# Editing a minibinder against a stress-response A/B barrel protein

The target was a stress-response A/B barrel domain-containing protein from leotiomyceta.

Target sequence: MQEDVSGDVRDRLITSSPSSPRDQQHPFTITNTRYDNLHKALVPQEEVKAICDAMLGLKEKCIQPTSQQQYVKSMVGGLENSPEGLQDGITHVFVAEFESAEDREYYLHKDPAHLAFVQEAGKVALKVRVVDFTPGAF

Starting binder: MFRIEVRYNRRSGWIIVELRDPDGEELGEFPYYAGEDSTPDSVIANLKEWLERFEISPEEIRRLLREALEEVEEILA

Co-folded model of the target and the binder:
């Protein structure tokens, strides 16, 4: 996570918003999008795979201590594949969804699974950008 | 010679170490979340492992780590 995360226009944001059912109000979600440069020439493929698996596995491992329930609503990720060439060296994108700002705050600052992941990923990534948004809020 | 610049975001708790080659080209940015349990030694150990991925002589790596340690000690004091 970098000090210029909220305003860095060099990173391509790739997200999808959940669609509303016909008879329901739009649920509020908060999306945390992580862009990584996991430069394959400098990082063995086994280490890259381990980081990707660990990131996706946070959906299961992140538990709210009060409810003892998983609270990461979704976690998806993949290789950058934009044909525009505007990815500025980013190789991987991960998108997490939360039902509340409180869940995101716990994820970012308290959750031991996420914090351990951050430490391990930092040993491998050459660049990290993070952008957050609420779908539909401009 | 290779150069580093250490930045610290007080709001987020992130330490960023930017690495540049002798021509001034940015080679990467090492990110480290400085939680309450972070120590200068833990930051430097992780930074060393990160720097070793580049074609940098061990002598230059030691120099860069000494420079980073001074800044990280001030940040975490």
């Amino acid at each position: 996570m970098q000090e210029d995360v909220s305003g860095d226009v060099r990173d391509r944001l790739i997200t999808s918003s959940p669609s509303s059912p016909r008879d329901q109000q739009h649920p509020f979600t908060i999306t945390n999008t992580r862009y990584d440069n996991l430069h394959k020439a400098l990082v063995p493929q086994e280490e890259v795979k381990a980081i990707c698996d660990a990131m996706l596995g946070l959906k299961e491992k992140c538990i709210q201590p009060t409810s003892q329930q998983q609270y990461v609503k979704s976690m998806v990720g993949g290789l950058e594949n934009s044909p525009e060439g505007l990815q500025d060296g980013i190789t991987h994108v991960f998108v997490a969804e939360f039902e509340s700002a409180e869940d995101r705050e716990y994820y970012l600052h308290k959750d031991p699974a996420h914090l351990a992941f951050v430490q391990e990923a930092g040993k491998v990534a050459l660049k990290v950008r993070v952008v957050d948004f609420t779908p539909g809020a401009f | 010679m290779f150069r580093i610049e250490v930045r610290y975001n007080r709001r987020s708790g992130w330490i960023i170490v930017e690495l540049r080659d002798p021509d001034g080209e940015e080679l990467g940015e090492f990110p480290y979340y400085a939680g309450e349990d972070s120590t200068p030694d833990s930051v430097i150990a992780n930074l060393k492992e990160w720097l070793e991925r580049f074609e940098i002589s061990p002598e230059e790596i030691r120099r860069l780590l000494r420079e980073a340690l001074e800044e990280v000690e001030e940040i975490l004091a």

All structures and binding effects here are model predictions, and experiments might show something different.

## 1. Arg53Asn

Arg53, in the binder's first helix, formed a salt bridge with target Glu47 and a hydrogen bond to the backbone of target Lys123. Arg53Asn reduced predicted binding relative to the starting design. No reliable pose emerged, but the short, neutral Asn probably could not replace those interactions.

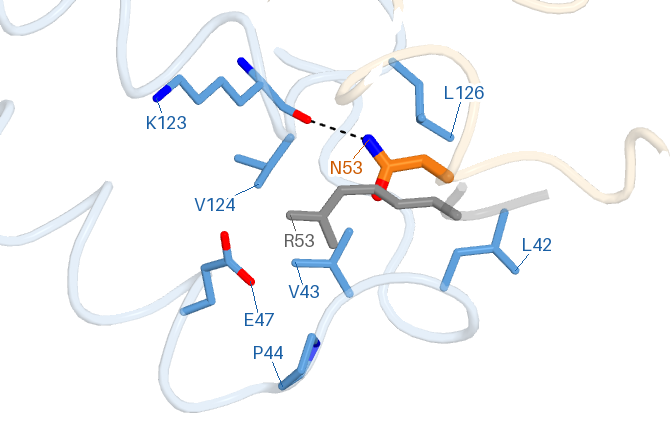
Arg53Asn near target Glu47, Lys123 and Val124, with the old side chain gray, the new one orange and target residues blue. Here and below, any dashes link polar atoms that lie close in one sampled model; a bond that most other predictions lack is treated as absent in the text.

## 2. Asn46Met

Asn46, in the same helix, rested against target Lys123. The Asn46Met variant was predicted to bind much worse, and its placement was uncertain. A compact polar group may suit this spot better than a longer, greasy one.

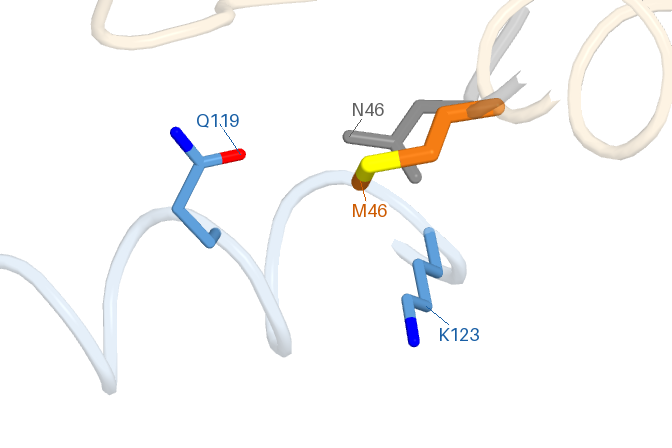
Asn46Met with target Gln119 and Lys123.

## 3. Glu49Lys

Glu49, also in that helix, only grazed target Lys123. Versus the current lead, still the starting design, Glu49Lys was modelled as the weaker binder. It had no dependable pose, though putting a positive charge beside a lysine was plausibly unfavorable.

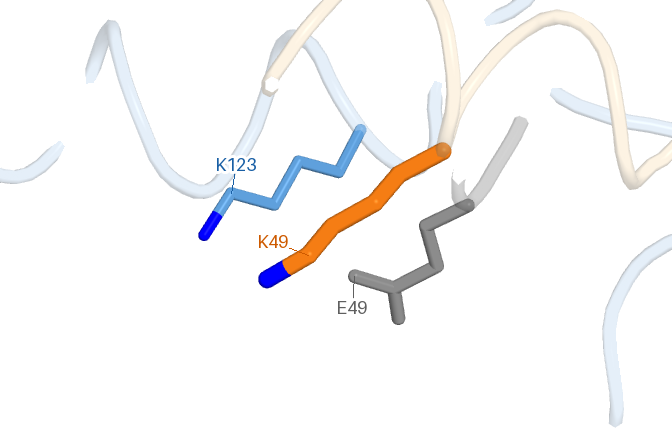
Glu49Lys beside target Lys123.

## 4. Glu49Asp

This edit shortened the same side chain near target Lys123 while keeping its charge. Glu49Asp made predicted binding much weaker, with no convincing pose. Charge alone was evidently insufficient, so Glu's reach or its greater comfort in a helix may have mattered.

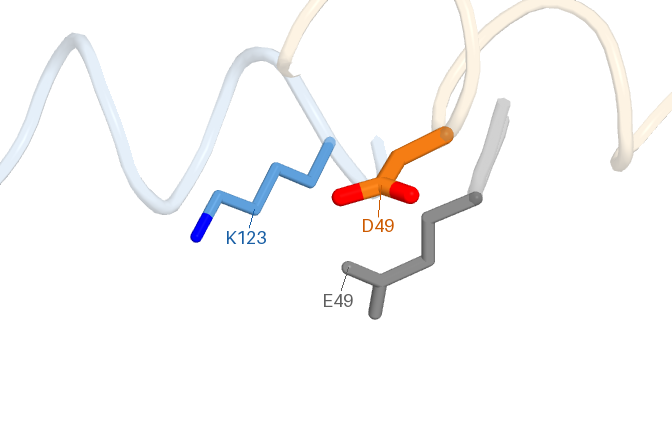
Glu49Asp beside target Lys123.

## 5. Glu29Arg/Phe30Asn/Phe54His

In the binder's third strand, Glu29 had a backbone hydrogen bond with target Leu126 and a salt bridge with Arg129, while Phe30 lay on target Gly122. The binder's loop residue Phe54 contacted target Leu126. Predicted affinity fell far below the current lead's, and no clear pose remained. Charge reversal or the loss of either hydrophobic ring could have been responsible.

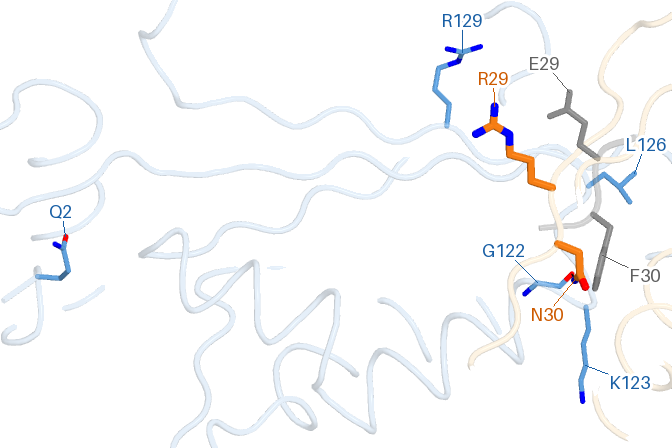
Glu29Arg and Phe30Asn with target Gly122, Leu126 and Arg129.

## 6. Gly28Thr

Gly28, in the third strand, lightly brushed target Leu126. Gly28Thr was computed to be strongly affinity-reducing. Without a trustworthy pose the cause was unclear, although a branched side chain might have crowded the neighboring strand pairing.

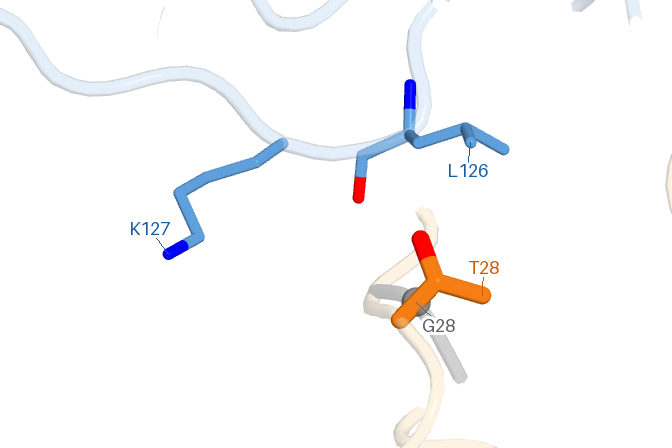
Gly28Thr laid onto the earlier pose, near target Leu126 and Lys127.

## 7. Trp14Tyr

Trp14, in the binder's second strand, packed against target Val118. Trp14Tyr improved predicted engagement and became the current lead.

Tyr kept the Val118 contact. Elsewhere, binder Glu26 gained a salt bridge to target Lys127 and binder Arg53 reached target Val124, while binder Pro31 mostly withdrew from target Gly122. The smaller ring may have let the surfaces settle together better.

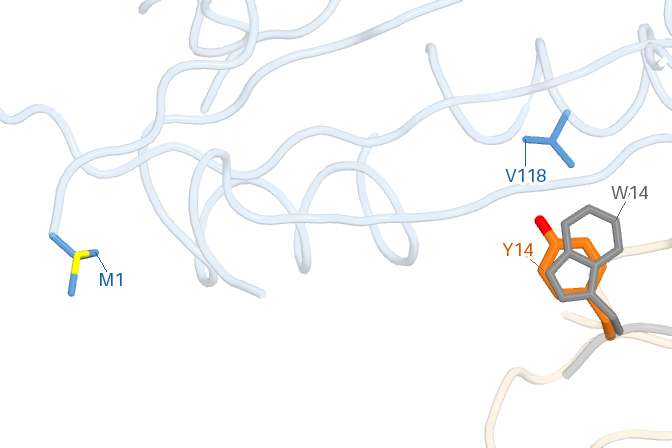
Trp14Tyr with target Met1 and Val118.

## 8. Glu29Asp/Asn46Lys/Arg53Asn

Binder Glu29 contacted target Leu126, Lys127 and Arg129, Asn46 touched target Lys123, and Arg53 engaged target Glu47, Lys123 and Val124. The variant was predicted to bind far worse and could not be placed reliably. Arg53Asn had already been unfavorable alone, and the new lysine may have repelled target Lys123, but their contributions could not be separated.

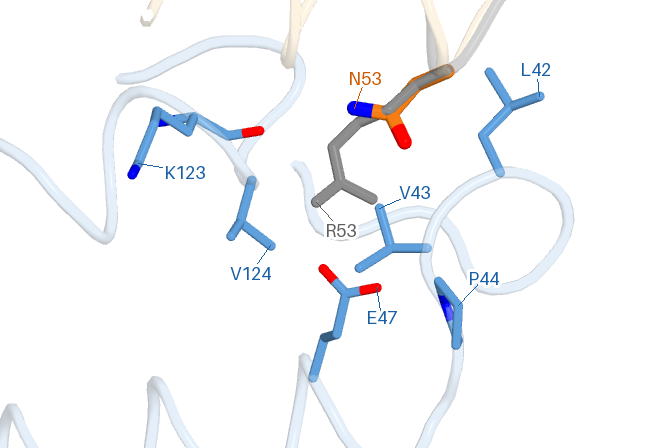
Arg53Asn laid onto the earlier pose, near target Glu47, Lys123 and Val124.

## 9. Tyr14Ala/Glu26Pro/Phe54Lys

Binder Tyr14 covered target Val118, loop residue Glu26 paired with target Lys127, and Phe54 sat against target Leu42 and Leu126. Versus the current lead, this was a much weaker binder in the model, with no settled pose. Removing two aromatic contacts and a salt bridge together offered several possible causes.

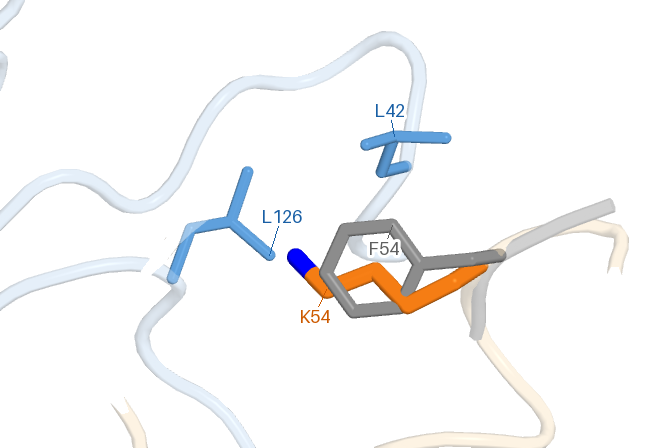
Phe54Lys laid onto the earlier pose, near target Leu42 and Leu126.

## 10. Pro31Tyr

Pro31, in the third strand, made only glancing contact with target Gly122 and Val128. Pro31Tyr strengthened predicted binding and was carried forward.

Tyr packed against target Lys127 and Val128 and hydrogen-bonded to the Val128 backbone. This apparently outweighed losing the binder's Glu26 and Glu29 salt bridges and its Arg53 contact with target Val124. Tyr offered more surface and, unlike proline, a backbone NH, either of which could help along a strand edge.

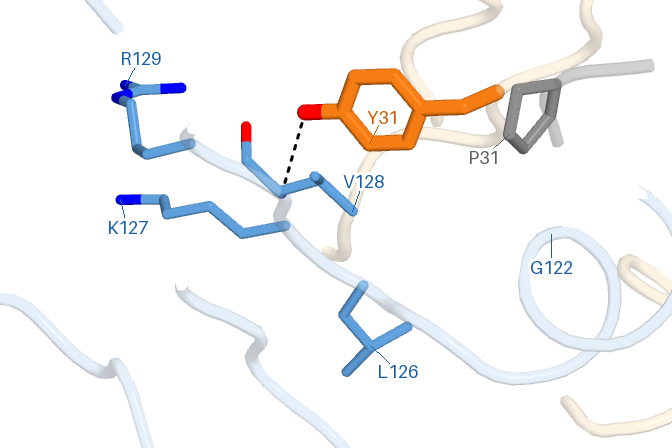
Pro31Tyr with target Lys127, Val128 and Arg129.

## 11. Glu26Tyr

Binder Glu26 no longer had a lasting target contact. Glu26Tyr left predicted affinity about the same and was not kept. The pose shifted, Tyr skimmed target Leu126 and Lys127, and binder Glu29 regained its salt bridge with target Arg129. The ring was probably too peripheral to add much.

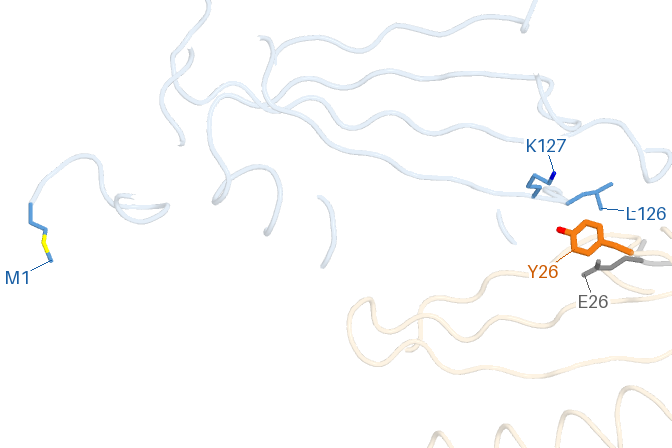
Glu26Tyr with target Leu126 and Lys127.

## 12. Glu49Trp

In the current lead, binder Glu49 both packed against target Lys123 and formed a salt bridge with it. Glu49Trp was modelled as sharply affinity-reducing, with no credible pose. Together with the Lys and Asp results, this suggested that both Glu's charge and its shape mattered.

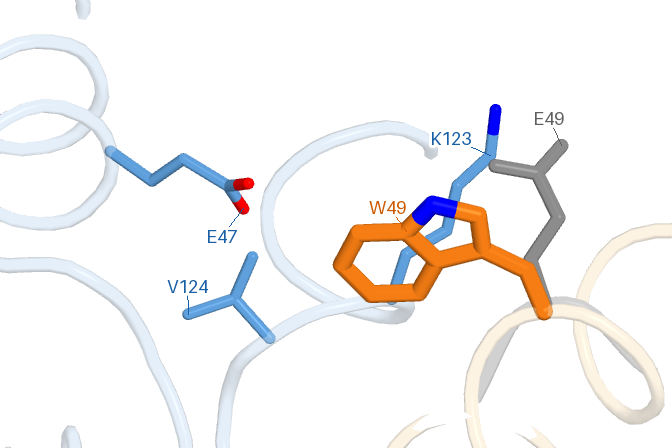
Glu49Trp laid onto the earlier pose, near target Glu47, Lys123 and Val124.

## 13. Arg20Asn/Glu26Thr/Arg53Ser

Binder Arg20, in the second strand, and Glu26 had no persistent target contacts, whereas Arg53 held target Glu47 and the Lys123 backbone. Predicted engagement dropped steeply, and the pose became uncertain. Arg53Ser was the natural suspect because it removed direct contacts, but it was never tried alone.

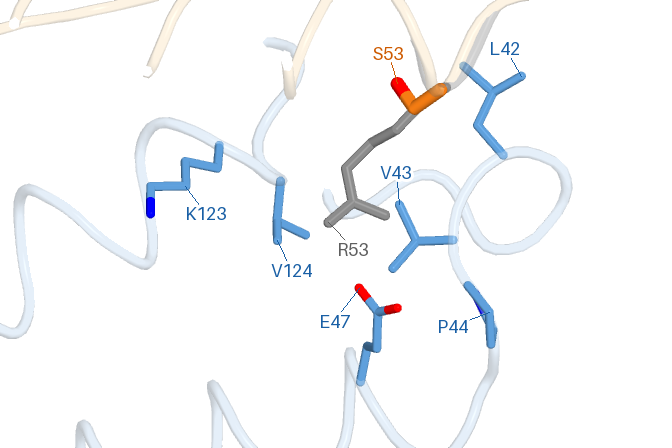
Arg53Ser laid onto the earlier pose, near target Glu47, Lys123 and Val124.

## 14. Phe30Tyr

Binder Phe30 lay against Gly122 in a target helix. The Phe30Tyr variant was predicted to bind much worse. The ring still touched Gly122, but binder Asn46 lost its contact with target Lys123. The added hydroxyl may have been hard to accommodate in a snug site.

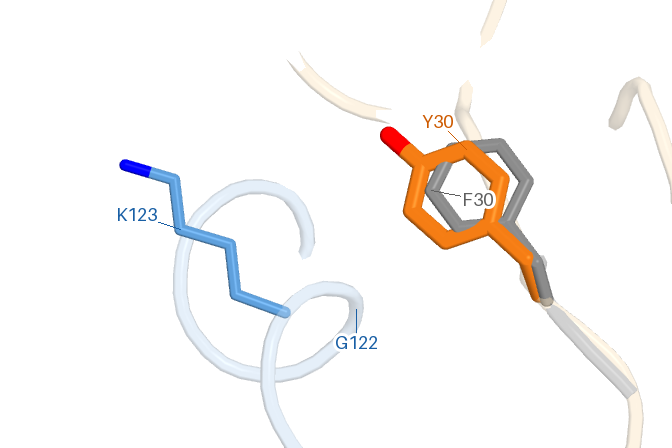
Phe30Tyr with target Gly122 and Lys123.

## 15. Glu26Val/Gly35Thr/Arg53His

Binder loop residues Glu26 and Gly35 made no regular target contact, while Arg53 still bonded to target Glu47 and the Lys123 backbone. Versus the current lead, the variant was the stronger predicted binder, and all three edits were kept.

The pose shifted. His53 hydrogen-bonded to target Glu47 and the Lys123 backbone while packing on Val43, Glu47 and Val124, and binder Trp50 also reached Val124. Val26 and Thr35 made no consistent contacts. Histidine's mix of hydrogen bonding and a flat packing surface was a plausible explanation, though no variant isolated it.

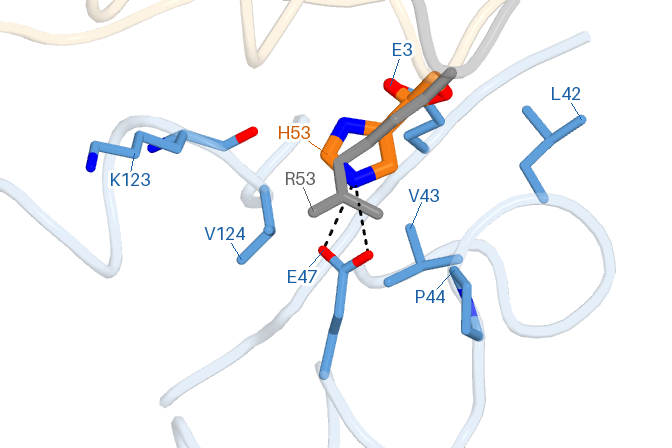
Arg53His with target Val43, Glu47, Lys123 and Val124.

## 16. Trp50Phe

Trp50, in the binder's first helix, contacted target Lys123, Val124 and Leu126 and hydrogen-bonded to the Ala125 backbone. Trp50Phe made predicted binding much weaker. Phe retained only the Lys123 and Leu126 contacts, likely because it lacked the indole's breadth and NH donor.

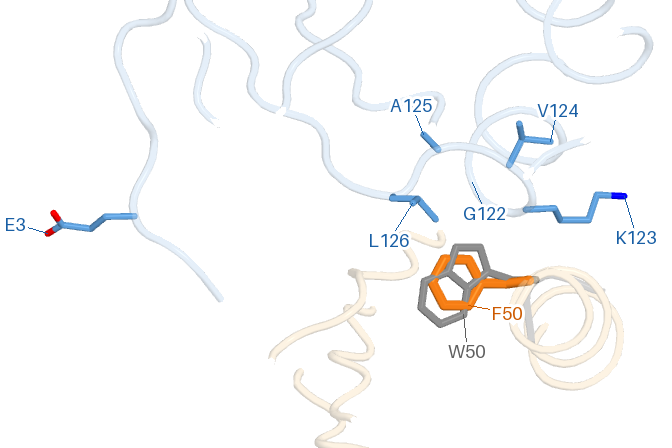
Trp50Phe with target Lys123, Val124, Ala125 and Leu126.

## 17. Arg20Tyr

Binder Arg20 had no sustained contact with the target. Arg20Tyr left predicted affinity roughly unchanged and was not adopted. Tyr formed no lasting contact either, consistent with a position outside the interface.

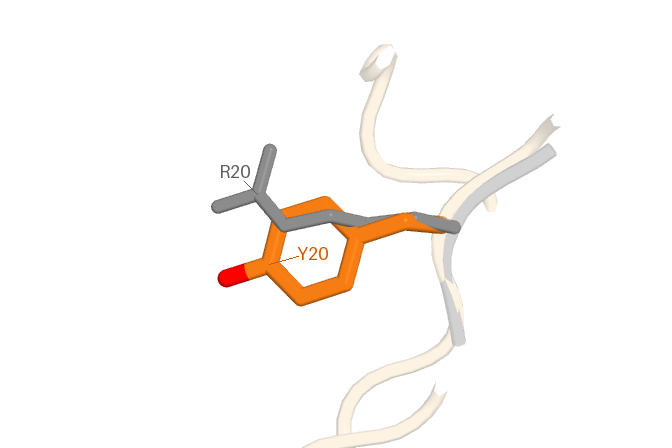
Arg20Tyr, with no target residue close enough to draw.

## What the predictions favored

The best design was number 15, carrying Trp14Tyr/Glu26Val/Pro31Tyr/Gly35Thr/Arg53His. It was predicted to bind far better than the start, with a confidently modelled interface.

Final binder: MFRIEVRYNRRSGYIIVELRDPDGEVLGEFYYYATEDSTPDSVIANLKEWLEHFEISPEEIRRLLREALEEVEEILA

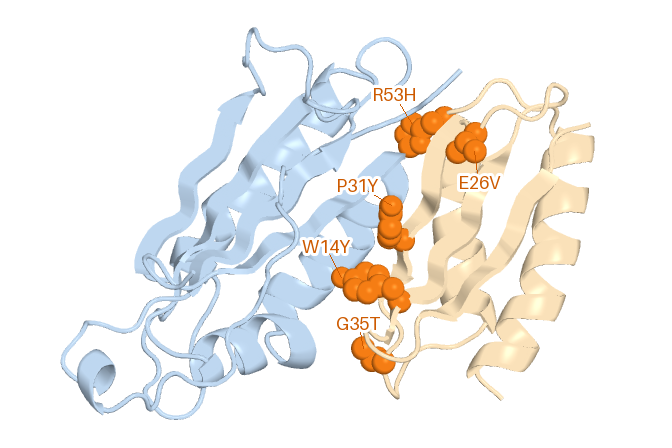
The final complex, with the target pale blue, the binder pale orange and side chains that differ from the start as orange spheres.

The predictions favored a binder strand running along target Leu126 to Arg129. Binder Glu29 paired with the Leu126 backbone, and Tyr31 packed on Lys127 and Val128 while hydrogen-bonding to Val128 and Arg129. Nearby, Gly was preferred to Thr at binder position 28.

Aromatic rings covered the hydrophobic surfaces: binder Tyr14 on target Val118, Phe30 on Gly122, Tyr33 on His109 and Leu115, and Phe54 on Leu126. The exact ring mattered, with Tyr favored over Trp at 14 and Phe over Tyr at 30.

Around target Lys123, the binder's helix did best with a compact polar Asn46 that bonded to the Gln119 backbone, Glu49 for the salt bridge, and Trp50 for broad packing and a bond to the Ala125 backbone. Position 53 appeared to need a hydrogen-bond donor reaching both target Glu47 and the Lys123 backbone, as Arg and His did.

The predictions argued against replacing binder Asn46 or Glu49, shrinking Trp50, or putting small polar residues at 53. Aromatics at the peripheral positions 20 and 26 brought no clear predicted benefit.